# A nanobody against a bacterial exonuclease

The nanobody covered a mixed surface on an exonuclease from Pseudomonadota, where helices, loops and a short stretch of strand presented aromatic rings among charged side chains. All structures and effects on binding were computed, not measured.

Target sequence: MSSLAAATPTAPPPAPSSAPHPAPPTILDIEASGFGLGSYPIEIGFVTSEGQPWCSLVRPERDWQHWDPQAAQVHGITREQLLRHGRSSGDIAALLNDRLGGQTVYSDAWAHDYAWLARLFDVAGCSPHFKLDNLRALLTDAQAARWHEVKRSVALRLGLQRHRASADARLLQQTYLAVQPGQRAAA

Starting nanobody: QVQLVETGGGLVQPGGSLRLSCTASGFTFGNYVMRWVRQAPGKGLEWLSGINDDGDITTYADSVKGRFTISRDNAKNTLYLQMNSLQPDDTAVYFCAATWENSIAALGGVDGIDYWGQGTQVTVSS

The predicted pose of the binder on its target:
Amino acid sequence: MSSLAAATPTAPPPAPSSAPHPAPPTILDIEASGFGLGSYPIEIGFVTSEGQPWCSLVRPERDWQHWDPQAAQVHGITREQLLRHGRSSGDIAALLNDRLGGQTVYSDAWAHDYAWLARLFDVAGCSPHFKLDNLRALLTDAQAARWHEVKRSVALRLGLQRHRASADARLLQQTYLAVQPGQRAAA
Amino acid sequence: QVQLVETGGGLVQPGGSLRLSCTASGFTFGNYVMRWVRQAPGKGLEWLSGINDDGDITTYADSVKGRFTISRDNAKNTLYLQMNSLQPDDTAVYFCAATWENSIAALGGVDGIDYWGQGTQVTVSS
């Protein structure tokens, strides 16, 4: 549906479709060992503007020892899973730069996600080639007021039952599309 | 105008209890994750507890777990903190704080807060 709104070859369409529909934002989400000083990323996920999800556990560095049991009750990830299945910070940073480079990528928890990304890239020894920005900046005040109601509706429609980073990123992207004016209603 | 107004502070003896309230206006309260944060004299901000928009997920700092209980009543636009077994080092100004977006990141810490209350003083002293 979304890909079927292909731009016409040369002529712009009439008023309500005089421009192509904007691409959905690329959304990034991070799960962490907990809150506050010493916390670190444990899972990173994104969904591209084309709707392609990606997700990876993060192998903790030896000195990354923070662990908040309350956060663990929500995300359901164990340190053993991170050690066994996580990718290194270097591999993740390289993949993020390859897949997201040159883009602005959005998150709903910008301040925390920015700090967690910075920690990962510092360990990896490189800089992000993409910009992380606040999803709130894409919303009017009216859309932000409706956000949580629409997000709950989208979550029920999608059947999401656990909070993994790529599933959360998909939820946020679909919520963004659902709060837009009716120009997306048929897609 | 957005307002968060804390009430219920005061002087209490060690071992006592207080219930703080935070009444919200000027925004859709049920869309916000809420936190309690305190600042003791001469110290930085200390996150205490968080609660999601529906009230079904709550978090607590280790320093208050088991003694404090966060709750909310969205019909009354009010956030609560029940504080039991108070001790002198609980003396602080207590703030409620609101964050737009219902994510786990907003349930803890002192970063990413959109609105702050003016604070209410709690003093625990004999």

Numbering is sequential along each chain and follows no antibody scheme. Each step mutated the template, meaning the best design so far, beginning with this nanobody.

## CDR3 and its neighbors

Step 1 was Glu101→Arg/Leu107→Phe, both in CDR3. Glu101 had formed a salt bridge with target Lys151 and rested against Asp108 and Trp147, while Leu107 lay on target Phe35. The pair was predicted to diminish binding, and no reliable complex emerged. Arginine may have repelled the lysine, though neither mutation was tested alone.

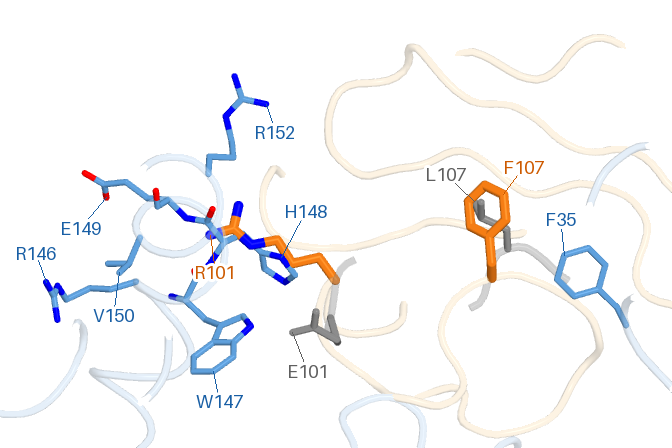
Glu101→Arg/Leu107→Phe overlaid on the template's pose, with old side chains gray, new ones orange and target residues, including Phe35 and Trp147, blue. Each close-up shows one of several predicted models, with close polar atoms joined by dashes; the text follows the consensus of the predictions, so the two can differ.

Step 2, Gly108→Ile/Asp111→Trp, changed CDR3 residues that grazed the target, the first at Phe35 and His112, the second at Ala111 and His112. It was predicted to be harmful and left the nanobody's placement uncertain. Added bulk or the loss of glycine's flexibility could have disturbed the loop.

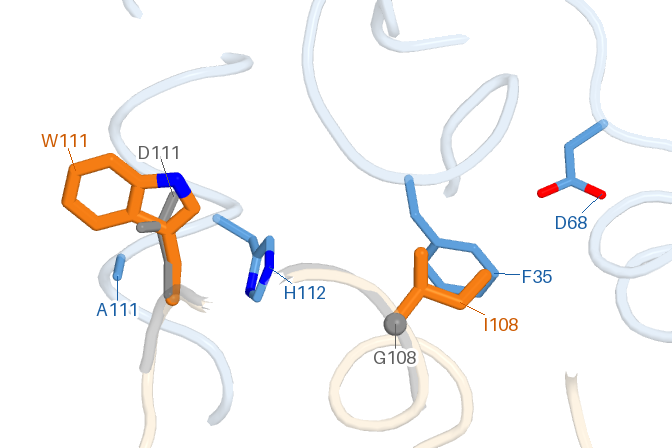
Gly108→Ile/Asp111→Trp overlaid on the template's pose near target Phe35, Ala111 and His112.

Step 3 combined Asn31→Gln/Glu101→Tyr. Besides removing the salt bridge partner of target Lys151, it lengthened a CDR1 residue that had hydrogen-bonded to the backbone of target Ala145 and leaned on His148. Predicted binding diminished, with no dependable pose. The longer amide perhaps fitted that backbone poorly.

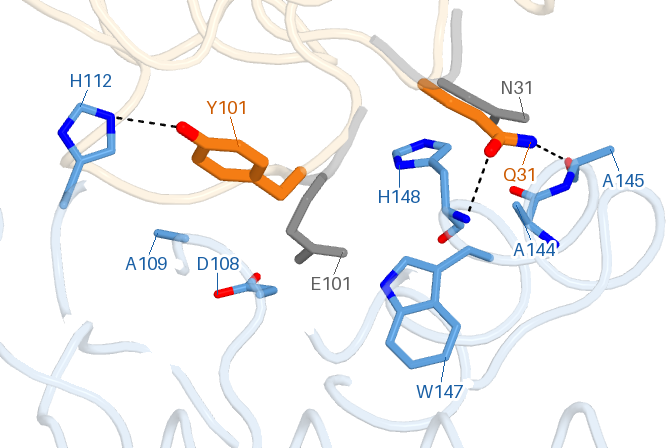
Asn31→Gln/Glu101→Tyr with target Asp108, Ala145, Trp147 and His148.

In step 4, Thr59→Asp/Glu101→Leu replaced a CDR2 threonine that brushed target Gln70, along with the same bridging glutamate. This was predicted to be harmful. The model was too uncertain to show whether the added charge or the removed one mattered.

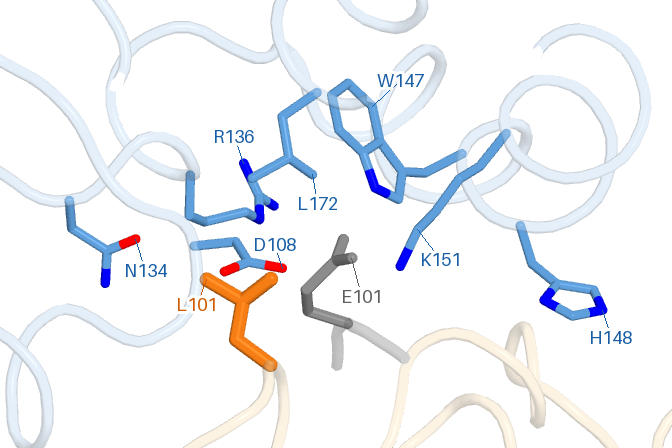
Glu101→Leu among target Asp108, Trp147 and Lys151.

Step 5 was Trp100→Lys/Ile104→Val, in CDR3. Trp100 had nestled among target Arg136, Leu139, Ala144 and Trp147, hydrogen-bonding to the Ala144 backbone; Ile104 had met target Phe35, Ala71 and Val74. The mutations were predicted to diminish binding. No trustworthy pose resulted, but losing nonpolar surface at both patches was a plausible cause.

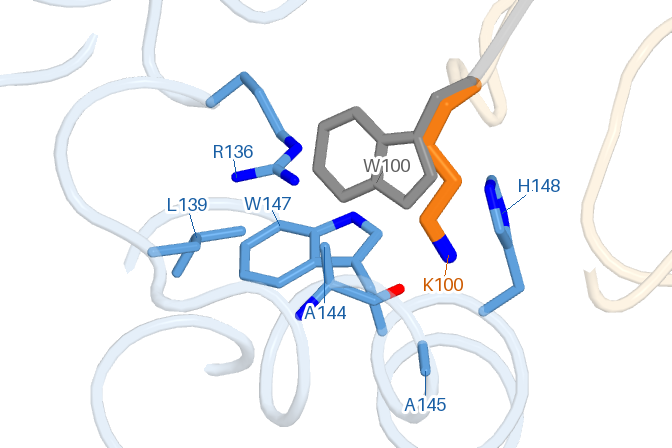
Trp100→Lys overlaid on the template's pose beside target Arg136, Leu139 and Trp147.

Step 6, Asn31→His/Thr58→Gln, altered the asparagine beside target Ala145 and His148 and a CDR2 residue that skimmed target Gln70. It was predicted to be harmful, and the interface could not be modelled confidently. A rigid ring may have failed to reproduce asparagine's hydrogen bond.

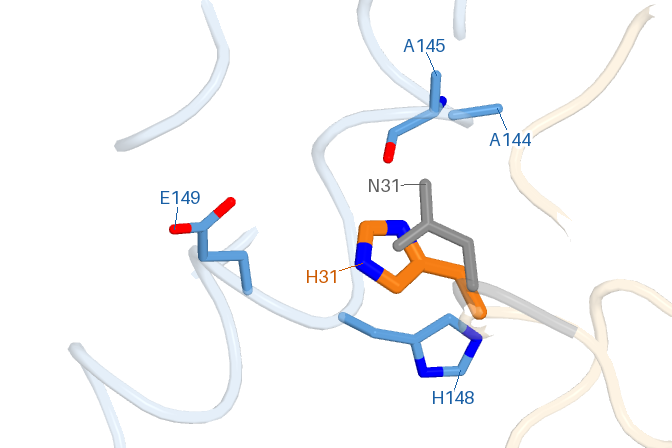
Asn31→His near target Ala145 and His148.

Step 7, Asp111→Lys, reversed a charge in light contact with target Ala111 and His112. The reversal was predicted to be harmless but no improvement, so the starting design remained the template. Lysine grazed those residues and Ala115. Elsewhere, binder Asp53 gained a salt bridge to target Arg152, and binder Thr59 settled against target Gln70. Position 111 apparently did not need a negative charge.

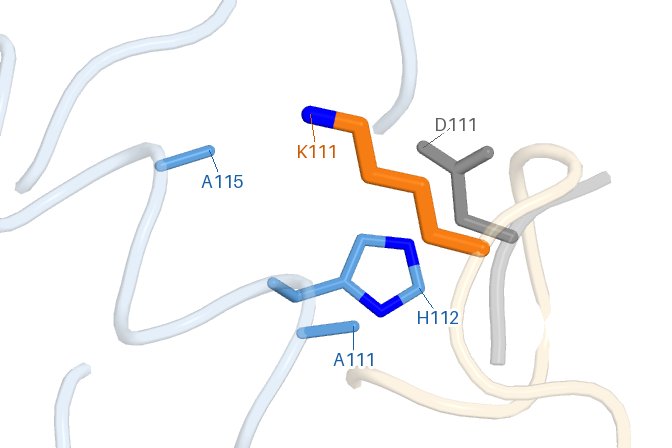
Asp111→Lys with target Ala111, His112 and Ala115.

## The aromatic patches around target Trp147 and Phe35

Step 8, Trp100→Leu/Gly109→Tyr, replaced the ring lying against target Trp147 and a CDR3 glycine that just reached target Phe35. Binding was predicted to diminish, and no convincing complex formed. Leucine lacks tryptophan's breadth and side-chain hydrogen bond, although the tyrosine could also have crowded the loop.

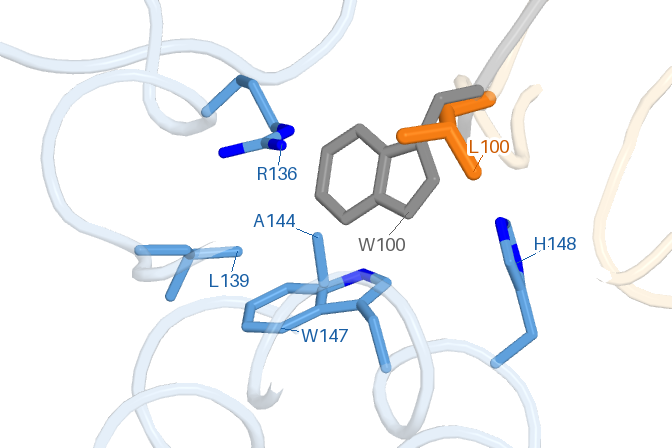
Trp100→Leu overlaid on the template's pose near target Leu139, Ala144 and Trp147.

Step 9 was Asn102→Tyr/Ala105→Val. In CDR3, the backbone of Asn102 had hydrogen-bonded to target Lys151, and Ala105 had sat against target His112 and Trp116. Enlarging both was predicted to be harmful. Without a reliable pose, crowding was only a possible explanation.

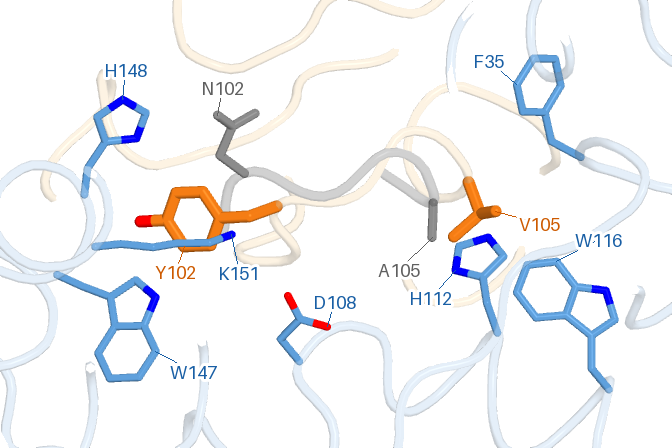
Asn102→Tyr/Ala105→Val with target His112, Trp116, His148 and Lys151.

Step 10, Ile104→Arg, put a charge where isoleucine had touched target Phe35, Ala71 and Val74. It was predicted to be neutral and was not kept. Arginine retained the Val74 contact and formed salt bridges with target Glu31 and Asp168, which probably offset the lost nonpolar packing.

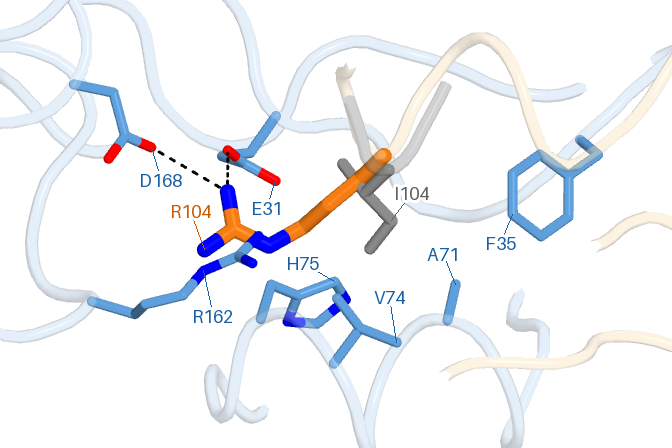
Ile104→Arg among target Glu31, Phe35, Val74 and Asp168.

In step 11, Ile104→Pro/Leu107→Arg replaced two residues resting on target Phe35. The combination was predicted to diminish binding and gave no clear docking arrangement. It may have stripped nonpolar cover from that ring, or proline may have bent the loop.

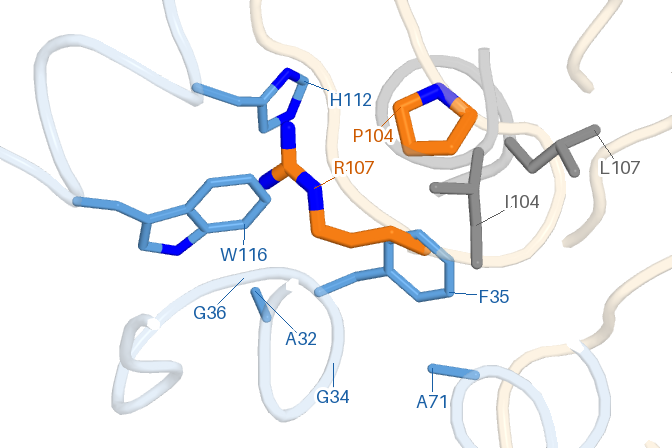
Ile104→Pro/Leu107→Arg overlaid on the template's pose near target Phe35, Ala71 and Trp116.

Step 12, Trp100→Tyr, exchanged the aromatic residue held among target Arg136, Leu139, Ala144 and Trp147. This mutation alone was predicted to be harmful, leaving the pose uncertain and the template unchanged. An aromatic ring seemed insufficient: the site probably suited the larger indole and the position of its hydrogen-bond donor.

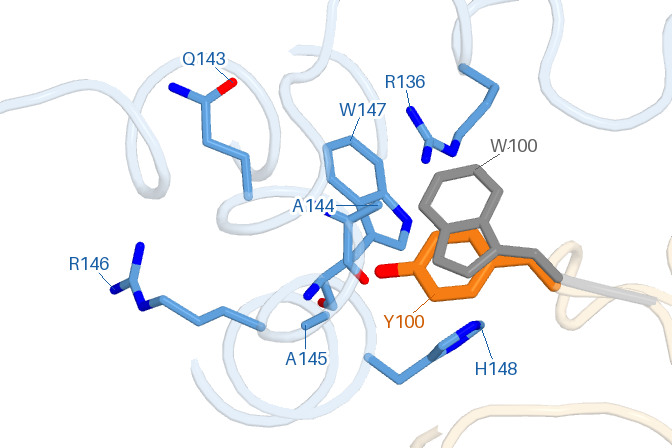
Trp100→Tyr overlaid on the template's pose beside target Arg136, Ala144 and Trp147.

## Beside target His112 and His148

Step 13 was Gly30→Gln/Asp111→Gln. Gly30, in CDR1, had no lasting target contact, while Asp111 had brushed target Ala111 and His112. The pair was predicted to boost binding and became the template. Gln111 packed against His112, binder Thr59 came to rest on target Gln70, and Gln30 still had no steady partner. The neutral amide may have fitted the histidine better, but an indirect contribution from Gln30 could not be excluded.

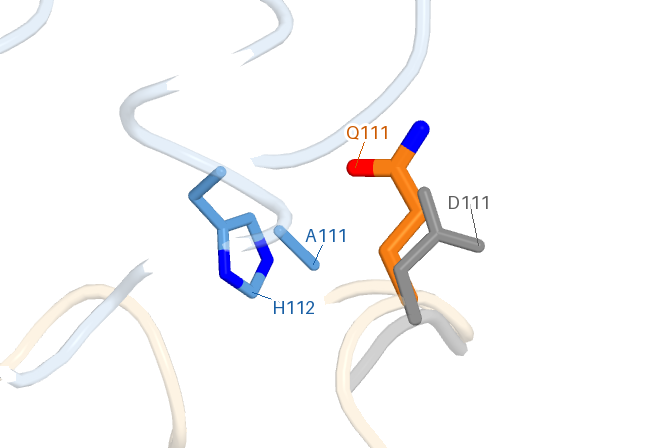
Asp111→Gln beside target Ala111 and His112.

Step 14, Ala105→Thr, enlarged a residue that touched target His112 and Trp116 and now also hydrogen-bonded to His112 through its backbone. Predicted binding was essentially unchanged, and alanine stayed. Threonine kept only the Trp116 contact, while binder Thr59 and Ile104 lost their packing on target Gln70 and Phe35, respectively. The contacts did not explain why this cost so little.

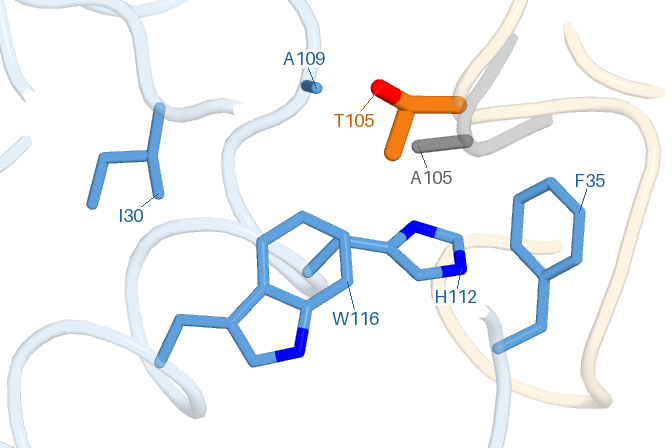
Ala105→Thr with target Phe35, His112 and Trp116.

Step 15, Asn31→Phe/Ala105→Val, replaced that alanine and the asparagine bonded to the backbone of target Ala145. It was predicted to diminish binding sharply, with no credible pose. Phenylalanine's side chain cannot make that hydrogen bond, which may have mattered, but valine's share was unknown.

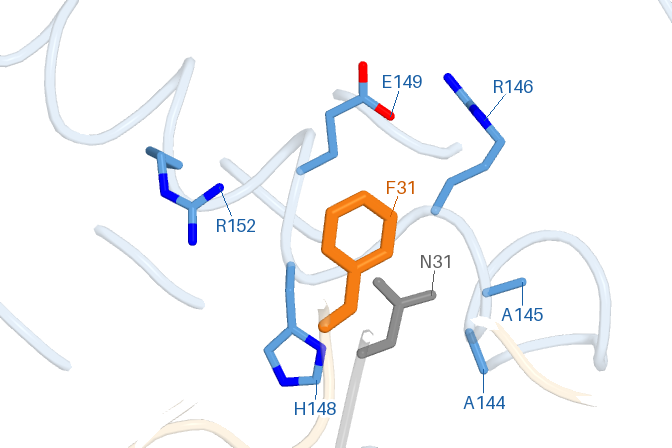
Asn31→Phe near target Ala145, His148 and Arg152.

Step 16, Asn102→Ser, shortened a residue that lay against target His148 in this template. The mutation was predicted to be helpful and was carried forward. Serine hydrogen-bonded to target Lys151, and binder Asp54 in CDR2 gained a hydrogen bond to target His148. The small hydroxyl side chain probably suited the lysine while leaving room around the histidine.

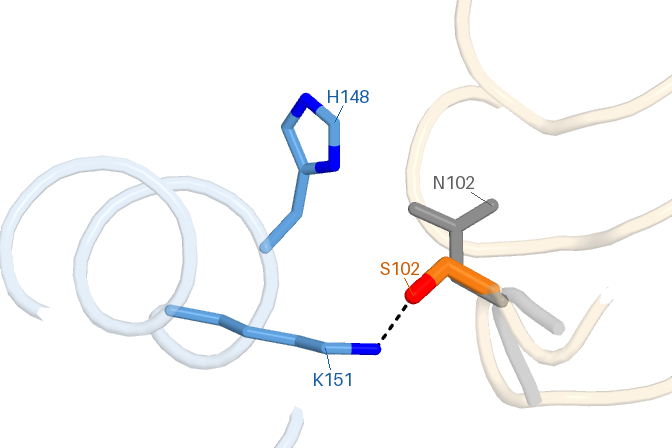
Asn102→Ser with target His148 and Lys151.

## The acidic region around target Glu31 and Asp108

Step 17 was Glu101→Phe/Ile104→Trp. Glu101 had bridged to target Lys151 and hydrogen-bonded to Trp147, while pressing against the like charge of Asp108. Ile104 had touched target Phe35 and Val74. Together the mutations were predicted to boost binding, and both entered the template.

Phe101 lay against target Asp108 and Ala109. Trp104 hydrogen-bonded to target Glu31 and spread across it, Ala32, Phe35, Ala71, Val74 and Trp116. Fuller packing and relief of charge repulsion probably outweighed the losses, which included the hydrogen bonds from binder Asn31 and Asp54 and a contact between binder Thr59 and target Phe35. Neither mutation could be credited alone.

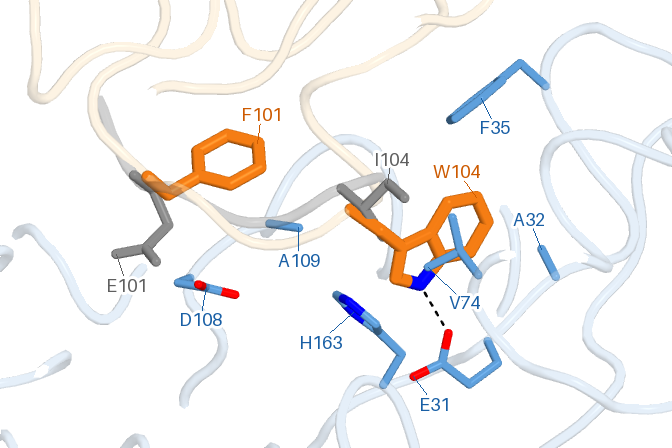
Glu101→Phe/Ile104→Trp among target Glu31, Phe35, Val74, Asp108 and Ala109.

Step 18 was Asn31→Ile/Ser103→Asn. Asn31 had still leaned on target His148, while Ser103 in CDR3 skimmed target Asp108, Ala109 and Lys151. The pair was predicted to be harmful and was dropped. Asn103 hydrogen-bonded to target Asp29 and Asp108 and packed against Asp108 and Ala109, but Ile31 scarcely reached His148. That loosened contact, or the cost of burying polar groups, may have outweighed the new bonds.

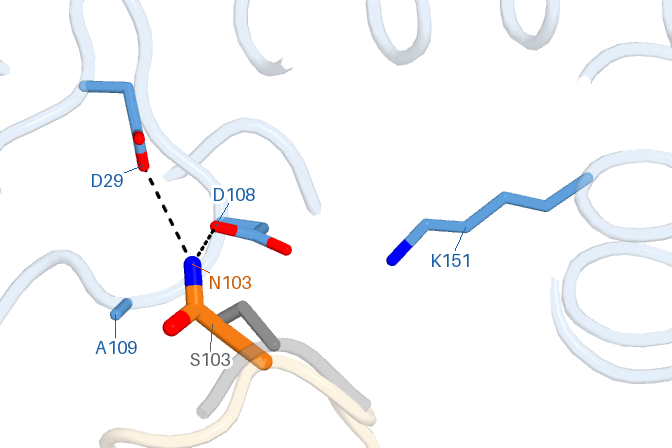
Ser103→Asn with target Asp29, Asp108, Ala109 and Lys151.

## The whole interface

The best design came from step 17 and was predicted to bind far better than the start, with a confidently modelled interface. It carried Gly30→Gln/Glu101→Phe/Asn102→Ser/Ile104→Trp/Asp111→Gln.

Final sequence: QVQLVETGGGLVQPGGSLRLSCTASGFTFQNYVMRWVRQAPGKGLEWLSGINDDGDITTYADSVKGRFTISRDNAKNTLYLQMNSLQPDDTAVYFCAATWFSSWAALGGVQGIDYWGQGTQVTVSS

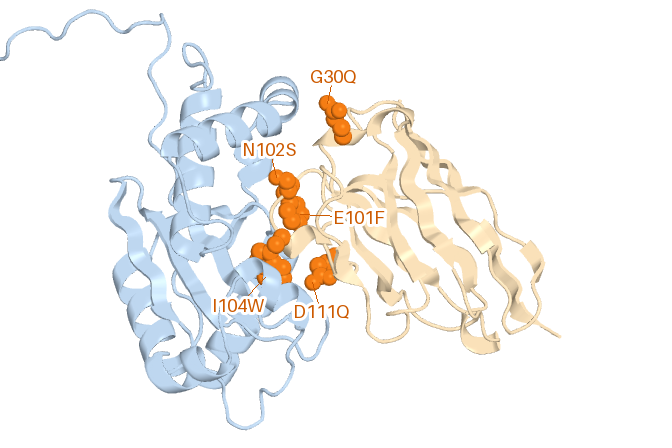
The final complex, with the target pale blue, the binder pale orange and side chains differing from the start as orange spheres.

The predictions favored an interface carried by CDR3, with large aromatic residues interspersed with small ones. Trp100 suited the patch around target Trp147. Phe101 and Trp104 were favored as a pair, the latter offering both a broad nonpolar face and a hydrogen bond to target Glu31. A small polar Ser102 suited target Lys151, while compact Ala105 and neutral Gln111, introduced with Gln30, met target His112. Outside CDR3, binder Asn31 rested on target His148, binder Trp47 on target Phe35, and binder Thr59 and Tyr60 engaged target Gln70.

The predictions argued against replacing Trp100, even with tyrosine. Less certainly, since these came only in pairs, they disfavored replacing binder Asn31 or Leu107, enlarging Gly108 or Gly109, and putting valine or proline at 104 or valine at 105. Replacing Glu101 was favored only as phenylalanine alongside Trp104, and extra polar contacts did not by themselves ensure stronger predicted binding.